# Side-chain replacements in a nanobody against a DUF3791 protein

The nanobody covered a mostly helical surface of a DUF3791 domain-containing protein from Lachnospiraceae, where acidic side chains lie among hydrophobic ones. All structures and binding changes described here were computed, and none was measured.

Target sequence: MSYQRRLINYTIACVNEFAEAFNLNVKEAYRYLRDFKGIEFLKDFYEEEYLLSFDNVVEDLQALCRRNGGTI

Starting nanobody: QVQLQESGGGLVQPGGSLRLSCAASGDTFGIVSMGWYRQAPGHQRELVAVKSLAGSEAYTESVKGRFTISRDNARKMVYLQMNSLKPEDTAVYYCNAKVLDFDGDTLTKYDYWGQGTQVTVSS

Computed backbone of the complex, before any changes:
Amino acid sequence: MSYQRRLINYTIACVNEFAEAFNLNVKEAYRYLRDFKGIEFLKDFYEEEYLLSFDNVVEDLQALCRRNGGTI
Amino acid sequence: QVQLQESGGGLVQPGGSLRLSCAASGDTFGIVSMGWYRQAPGHQRELVAVKSLAGSEAYTESVKGRFTISRDNARKMVYLQMNSLKPEDTAVYYCNAKVLDFDGDTLTKYDYWGQGTQVTVSS
Repeated sequence: MSYQRRLINYTIACVNEFAEAFNLNVKEAYRYLRDFKGIEFLKDFYEEEYLLSFDNVVEDLQALCRRNGGTI
Repeated sequence: QVQLQESGGGLVQPGGSLRLSCAASGDTFGIVSMGWYRQAPGHQRELVAVKSLAGSEAYTESVKGRFTISRDNARKMVYLQMNSLKPEDTAVYYCNAKVLDFDGDTLTKYDYWGQGTQVTVSS
């Protein structure tokens, strides 16, 4: 599987996990993560984050988005 | 800007242990992760261990159970305890810090690297 396809699949998985963790629908979770740089973080930090459990990645996403003005 | 300095490398026999240290200095506020990478001759640099933004640890498969990353935020240090060393662990080990800078419009990733410290595992 190509790098780009692995990254896309991973990003989708992380958005779904974030949505579940915070009781959002997937569209709300994606919009939040996009607006507060969570999606860019996953792209930039893919090599590090994919080694973590999804629970740990969600914690990183929450912390990152909060640094960038997010409230969740 | 972040400056990183590694120490603790050396020559060790198979089964031995080493502890690598990395001191961070400069503008360390924006660091979102710190970790260790290694590069053996003829190979690409690979991630060994990372301490994530929220404090979680991850390891490449070949070192799980043998290596432990730790971080002392007060002393601005990150460590890699390497136990049960094997010849295939021979490499230059690099400390890495990743900074994300967001100016309200653009997110910019900065990678900072130390000079590297040689680890050689040989009988």

Numbering runs sequentially along each chain, without an antibody numbering scheme. At the start, the nanobody's CDR2 lay against the target's Leu51, Leu52 and helical residues from Asn56 to Leu64, while CDR3 met the stretch from Lys37 to Glu48. CDR1 and the framework added further contacts. Every replacement was made in the parent sequence, meaning the best design up to that point.

## 1. L53F

The L53F variant was predicted to bind more weakly than the parent sequence, which was kept. The binder's Leu53, in CDR2, had packed against the target's Ala63 and Leu64. Phenylalanine is also hydrophobic, but larger and more rigid. The variant could not be placed reliably on the target, so no new contacts were available to explain the loss.

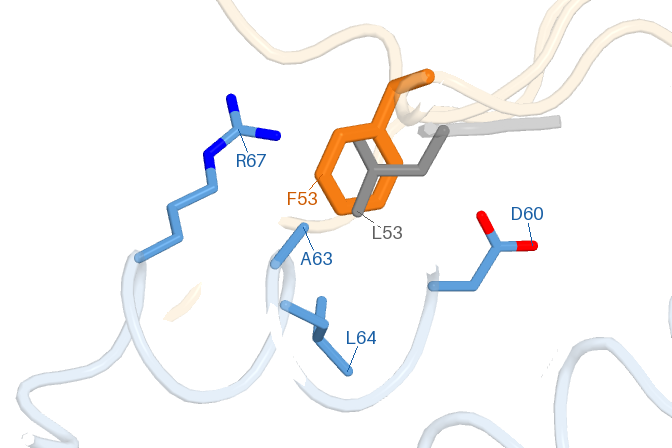
L53F near the target's Ala63, Leu64 and Arg67, with the old side chain gray, the new one orange and target residues blue. Dashes in these pictures mark polar contacts in a single prediction; the description keeps to bonds found in a majority of the models.

## 2. V32I/S52R/A58Y

Compared with the parent sequence, V32I/S52R/A58Y bound worse in the prediction and was dropped. The binder's Val32, in CDR1, had touched the target's Phe45. In CDR2, Ser52 had hydrogen-bonded to the target's Asp60, and Ala58 had rested on the target's Leu51 and Leu52. All three side chains grew and no dependable binding arrangement emerged, which suggested crowding without singling out any replacement.

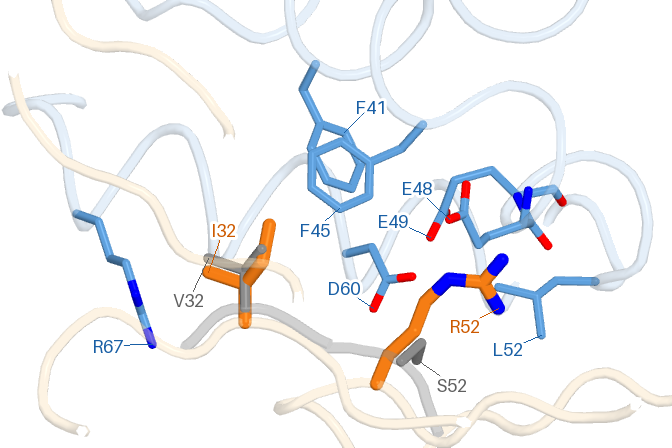
S52R and V32I, laid onto the earlier design's pose, near the target's Phe45, Glu48 and Asp60.

## 3. A58S

Introduced into the parent sequence, A58S impaired predicted binding and was not kept. Serine added a hydroxyl where the binder's alanine had met the target's Leu51 and Leu52. The variant's placement was uncertain, but a polar group would plausibly be unwelcome against two leucines, as would any extra bulk.

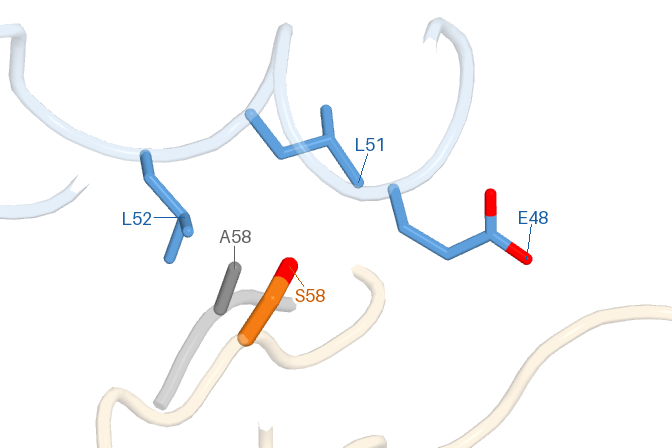
A58S beside the target's Glu48, Leu51 and Leu52.

## 4. S52M

Predicted binding after S52M was stronger, and this variant became the parent sequence. The binder gave up the serine's hydrogen bond to the target's Asp60, while methionine reached the target's Phe41, Phe45 and Glu48. Burying a flexible, nonpolar chain against two aromatic rings probably outweighed that loss. Elsewhere, the binder's Gly30 gained a backbone hydrogen bond to the target's Arg67, and the binder's Ser56 lost its hydrogen bond to the target's Asn56.

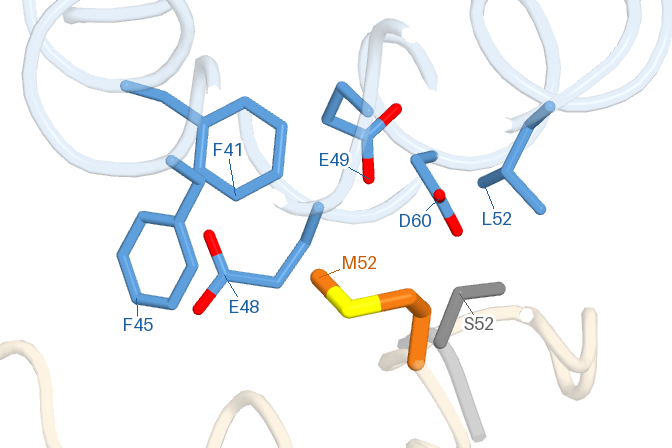
S52M among the target's Phe41, Phe45, Glu48 and Asp60.

## 5. A58G

A58G was a predicted gain for binding and was carried forward. Without the methyl group, the binder's position 58 only grazed the target's Leu51 and Leu52. However, the framework's Leu47 now packed against the target's Glu48 and Leu51, and the binder's Met52 reached the target's Leu52. Removing the side chain seemingly let its neighbors settle closer.

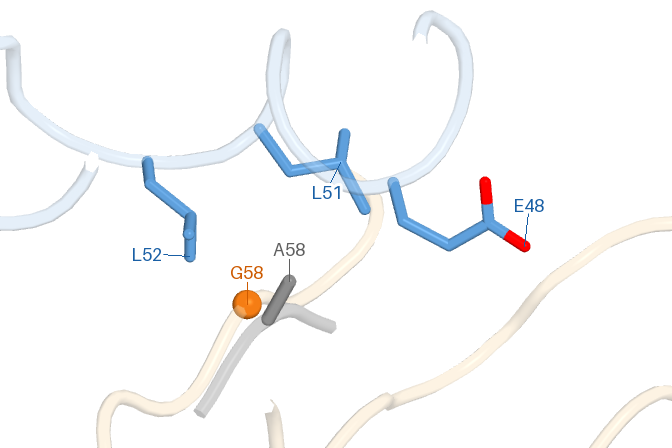
A58G beside the target's Glu48, Leu51 and Leu52.

## 6. G58F

For the G58F variant, computed binding was far weaker than for the parent sequence, so glycine stayed. An aromatic ring might seem a natural partner for the target's Leu51 and Leu52, yet no credible complex was obtained. Where the binder's glycine had lightly touched those leucines, there was probably no room for a ring.

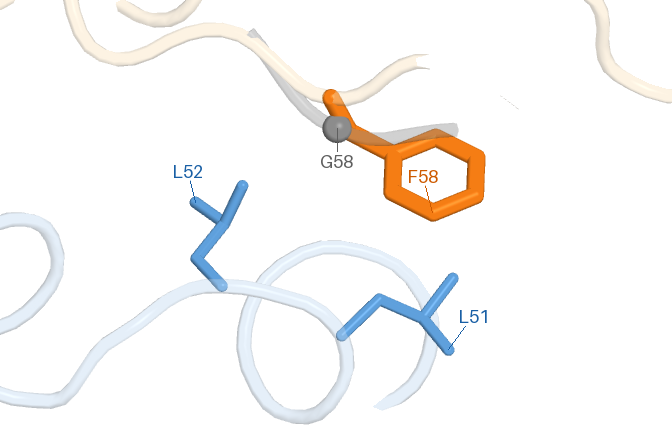
G58F next to the target's Leu51 and Leu52.

## 7. K109Y

Against the parent sequence, K109Y was expected to bind much worse and was discarded. The binder's Lys109, in CDR3, had lain along the target's Asp44 and Phe45 and hydrogen-bonded to the Asp44 backbone. Tyrosine lacks lysine's flexible chain and positively charged tip, both likely useful beside this acidic surface. The variant's own contacts could not be established.

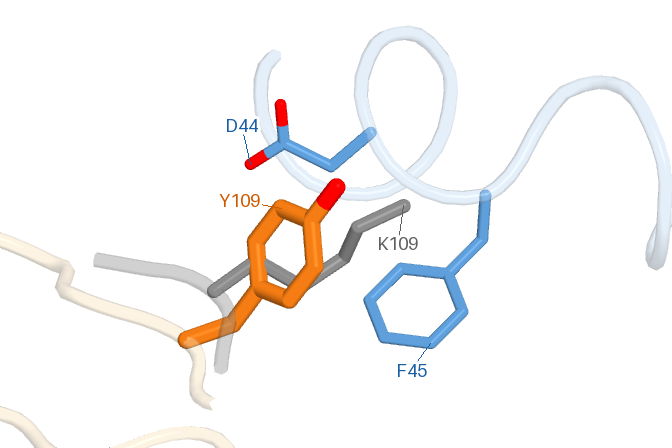
K109Y next to the target's Asp44 and Phe45.

## 8. S56P

Placing S56P in the parent sequence sharply impaired modelled binding, and serine was retained. Proline kept this CDR2 position's contacts with the target's Leu52 and Asn56 and added the target's Glu59. The binder's Met52, though, shifted from the target's Glu48 and Leu52 toward Asp60, and the binder's Leu53 lost the target's Ala63. Proline's ring restricts the backbone and may have pushed the loop out of position.

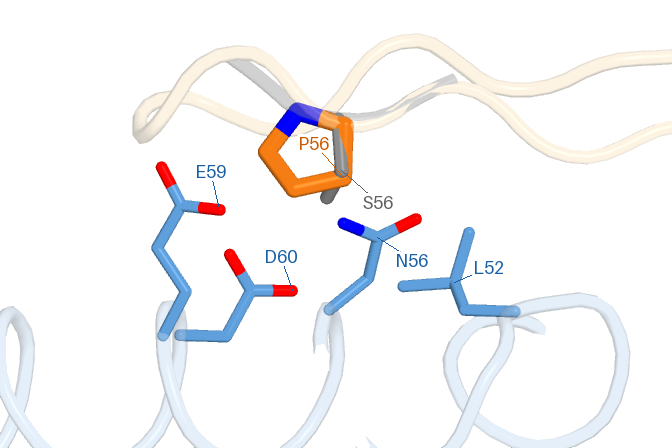
S56P near the target's Leu52, Asn56, Glu59 and Asp60.

## 9. L53F

Binding after L53F, now made alongside Met52 and Gly58 in the binder, was predicted to be stronger, and the replacement joined the parent sequence. The ring kept leucine's contacts with the target's Ala63 and Leu64 and extended to Arg67, whose long side chain can lie against an aromatic face. The binder's Met52 again traded the target's Glu48 and Leu52 for Asp60. Since the same replacement had lost in the starting design, its value apparently depended on the rest of CDR2.

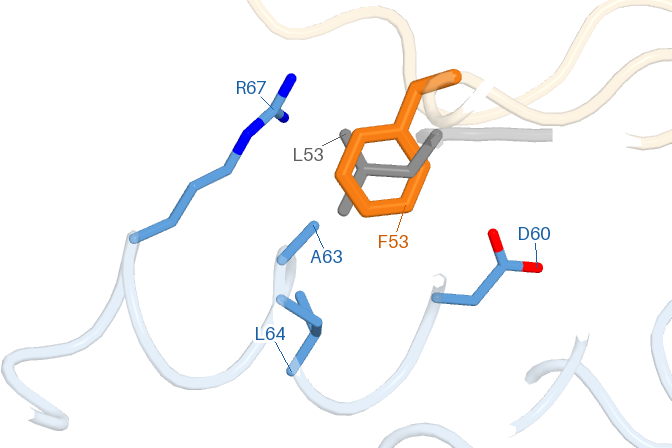
L53F against the target's Ala63, Leu64 and Arg67.

## 10. M52H/F53N/A54N

M52H/F53N/A54N was a large predicted loss for binding and was set aside. These consecutive CDR2 residues had covered the target's Phe41, Asp60, Ala63, Leu64 and Arg67. With all three made polar, the nanobody had no well-defined position on the target. Lost hydrophobic packing was a likely cause, though the individual effects could not be separated.

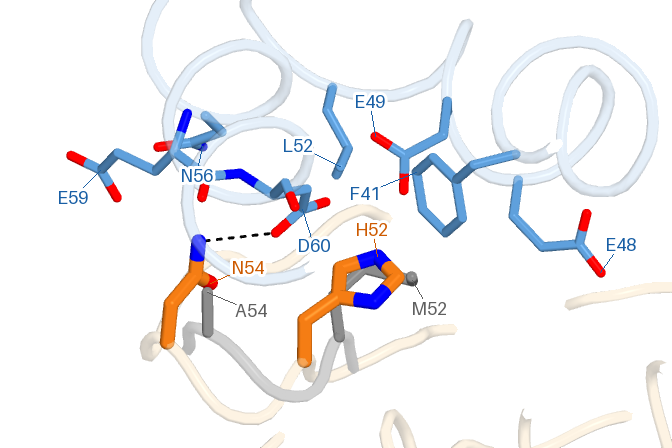
M52H and A54N near the target's Phe41, Glu59 and Asp60.

## 11. F53M

The F53M variant had weaker predicted binding than the parent sequence, which kept its phenylalanine. Methionine still packed against the target's Ala63 and Leu64 but, like leucine before it, did not engage Arg67. In this background, a flat ring appeared to cover the helix better than an aliphatic chain.

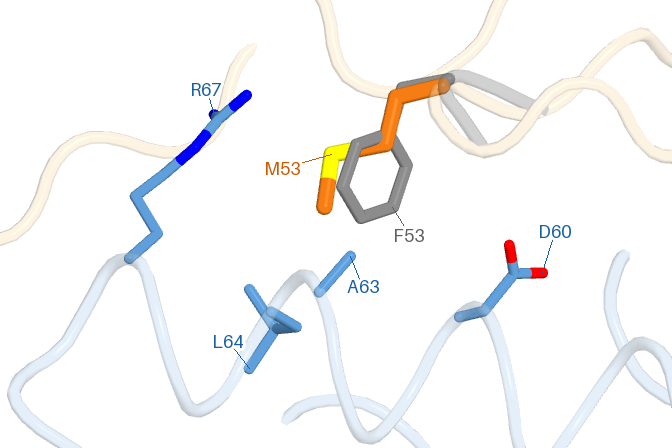
F53M against the target's Ala63, Leu64 and Arg67.

## 12. I31V

Relative to the parent sequence, I31V was computed to bind about equally well, and isoleucine stayed. Either residue at this CDR1 position only brushed the target's Arg67. The contact in the starting design had run through the binder's backbone, which fitted the indifference to one carbon fewer.

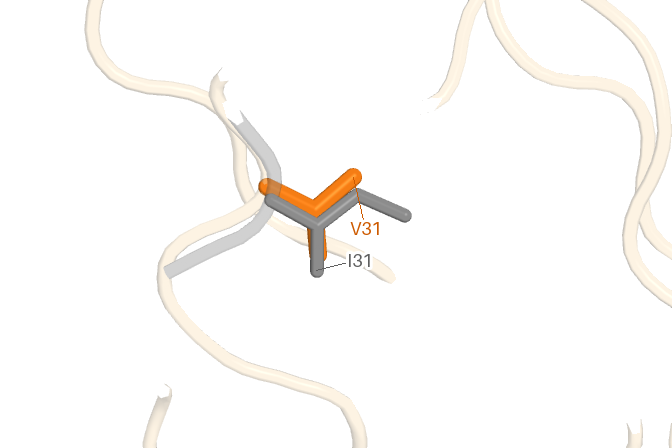
I31V, with no target residue close enough to be drawn.

## 13. M52Y

Swapped into the parent sequence, M52Y severely impaired predicted binding and was rejected. The binder's methionine had fitted between the target's Phe41 and Asp60, whereas the tyrosine variant gave no trustworthy arrangement. A space that accepted a bending, unbranched chain was probably too confined for a rigid ring with a hydroxyl.

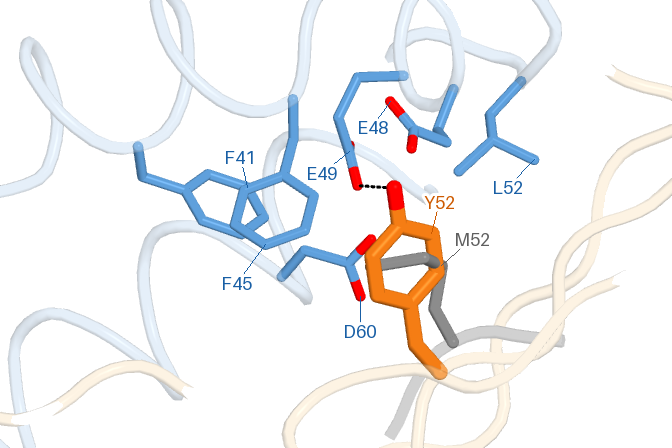
M52Y among the target's Phe41, Phe45, Glu48 and Asp60.

## 14. F53W

Modelled binding after F53W was much weaker, leaving the parent sequence unchanged. Tryptophan touched the target's Ala63, Leu64 and Arg67, just as phenylalanine had. The binder's Phe102, in CDR3, left the target's Lys37 for Leu64 and Arg67. The larger ring may have fitted poorly, but these contacts did not explain so large a drop.

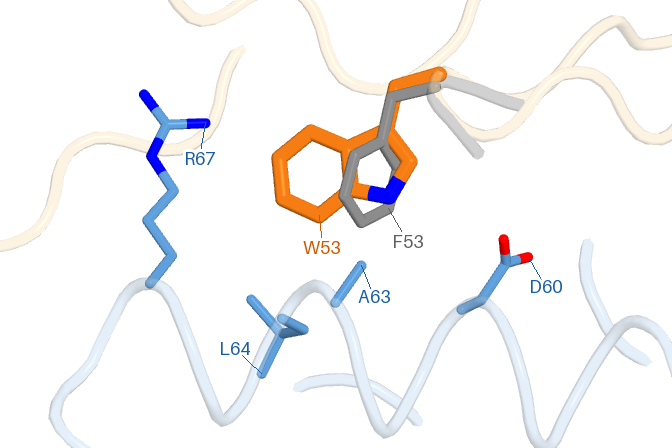
F53W against the target's Ala63, Leu64 and Arg67.

## 15. F53Y

F53Y was a major loss for predicted binding and was not adopted. Tyrosine differs from phenylalanine only by a hydroxyl, yet it held no lasting contact with the target, giving up Ala63, Leu64 and Arg67. The site may have offered neither room nor a partner for that polar tip.

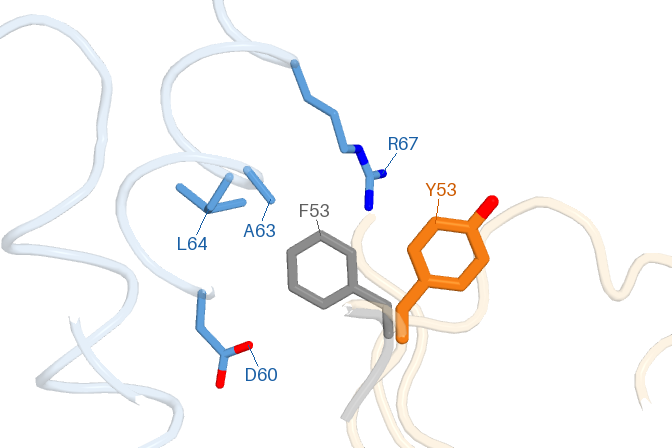
F53Y near the target's Ala63, Leu64 and Arg67.

## 16. K109I

The K109I variant was predicted to bind far more weakly than the parent sequence, so lysine remained. Isoleucine packed against the target's Asp44 and Phe45 but could not make lysine's hydrogen bond to the Asp44 backbone. Together with the tyrosine result, this suggested that packing alone was insufficient and that the charged amino group mattered.

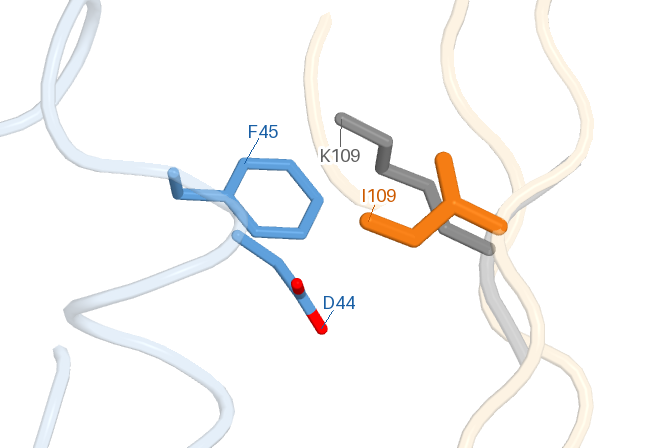
K109I against the target's Asp44 and Phe45.

## 17. G58I

Versus the parent sequence, G58I bound far worse in the model and was dropped. A branched side chain replaced the binder's glycine opposite the target's Leu51 and Leu52, and no convincing complex resulted. Every residue tried here that was larger than alanine had fared poorly, pointing to a shortage of space.

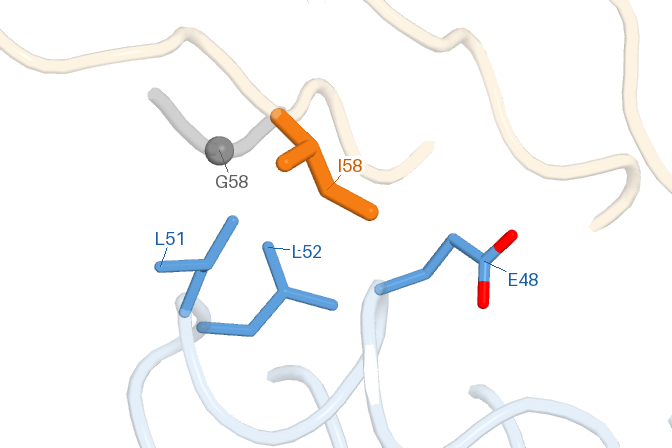
G58I beside the target's Glu48, Leu51 and Leu52.

## 18. S56G/E57T/D103S

Added to the parent sequence, S56G/E57T/D103S boosted predicted binding, and all three replacements were carried forward. The binder's Gly56 merely skimmed the target's Leu52 and Asn56, where serine had packed. The binder's Thr57, like the glutamate before it, made only glancing contact, and position 103 in CDR3 had no persistent partner before or after. Meanwhile, the binder's Met52 regained the target's Phe45, Glu48 and Leu52. A slimmer CDR2 may have seated better, and removing two negative charges may have eased repulsion from the acidic surface, but no replacement was tested alone.

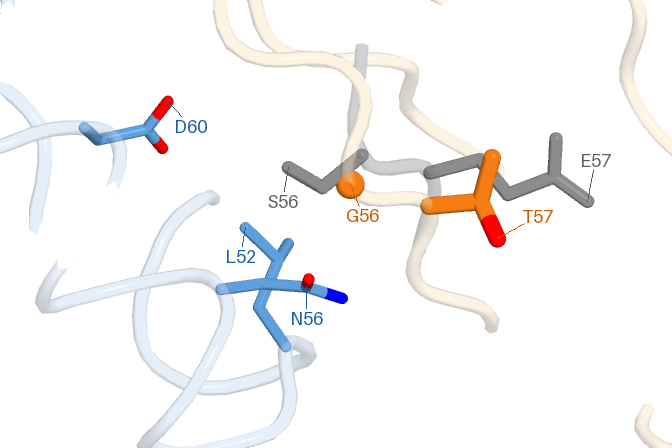
S56G and E57T near the target's Leu52, Asn56 and Asp60.

## 19. G56L

Predicted binding after G56L was far weaker, and glycine was kept. Leucine packed against the target's Asn56 and Glu59, and the binder's Phe102 gained a backbone hydrogen bond to the target's Lys37. However, the binder's Met52, Phe53 and Ala54 lost the target's Leu52, Asp60 and Glu59, respectively. As with proline, a bulkier residue here seemed to gain local contact at its neighbors' expense.

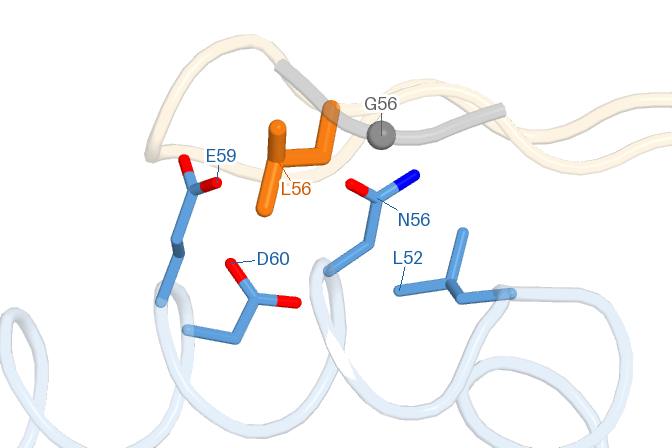
G56L near the target's Leu52, Asn56, Glu59 and Asp60.

## The final design and what the target favored

The best design was variant 18, carrying S52M/L53F/S56G/E57T/A58G/D103S relative to the start. It was predicted to bind far better than the starting nanobody, with a confidently modelled interface.

Final nanobody: QVQLQESGGGLVQPGGSLRLSCAASGDTFGIVSMGWYRQAPGHQRELVAVKMFAGGTGYTESVKGRFTISRDNARKMVYLQMNSLKPEDTAVYYCNAKVLDFSGDTLTKYDYWGQGTQVTVSS

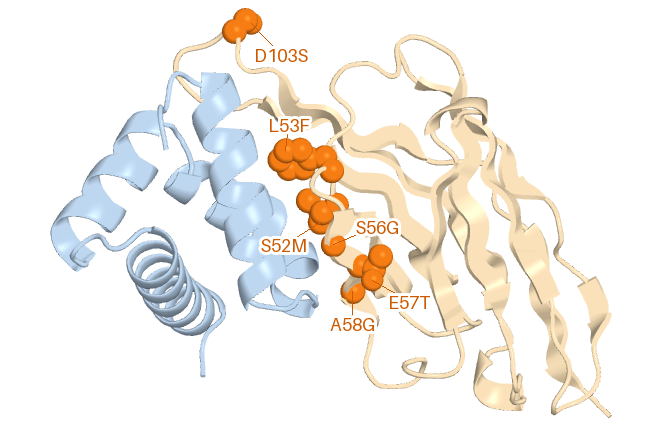
The whole final complex, with the target pale blue, the binder pale orange and side chains that differ from the start as orange spheres.

The predictions favored a hydrophobic center in CDR2. At the binder's position 52, flexible methionine reached the target's Phe41, Phe45, Glu48, Leu52 and Asp60. At position 53, phenylalanine covered the target's Phe41, Asp60, Ala63, Leu64 and Arg67, though it helped only once Met52 and Gly58 were present in the binder. Beside these, the predictions favored small residues: glycine at 58 and, with less direct evidence, glycine at 56. In CDR3, they favored lysine at 109, hydrogen-bonded to the backbone of the target's Asp44.

Other contacts in the final model were never varied individually. The binder's Lys98 formed a salt bridge with the target's Glu48, and the binder's Ala54 and Leu107 made backbone hydrogen bonds to the target's Asp60 and Glu40, respectively. Nonpolar packing came from the binder's Val32, Leu47, Val50, Leu100 and Phe102.

On the binder, the predictions argued against tyrosine at 52; methionine, tyrosine or tryptophan at 53; making 52 to 54 polar together; proline or leucine at 56; anything larger than alanine at 58; and trading Lys109 for tyrosine or isoleucine. Overall, they favored nonpolar side chains sized closely to the target's hydrophobic patches, little bulk beside them, and lysines facing its acidic residues.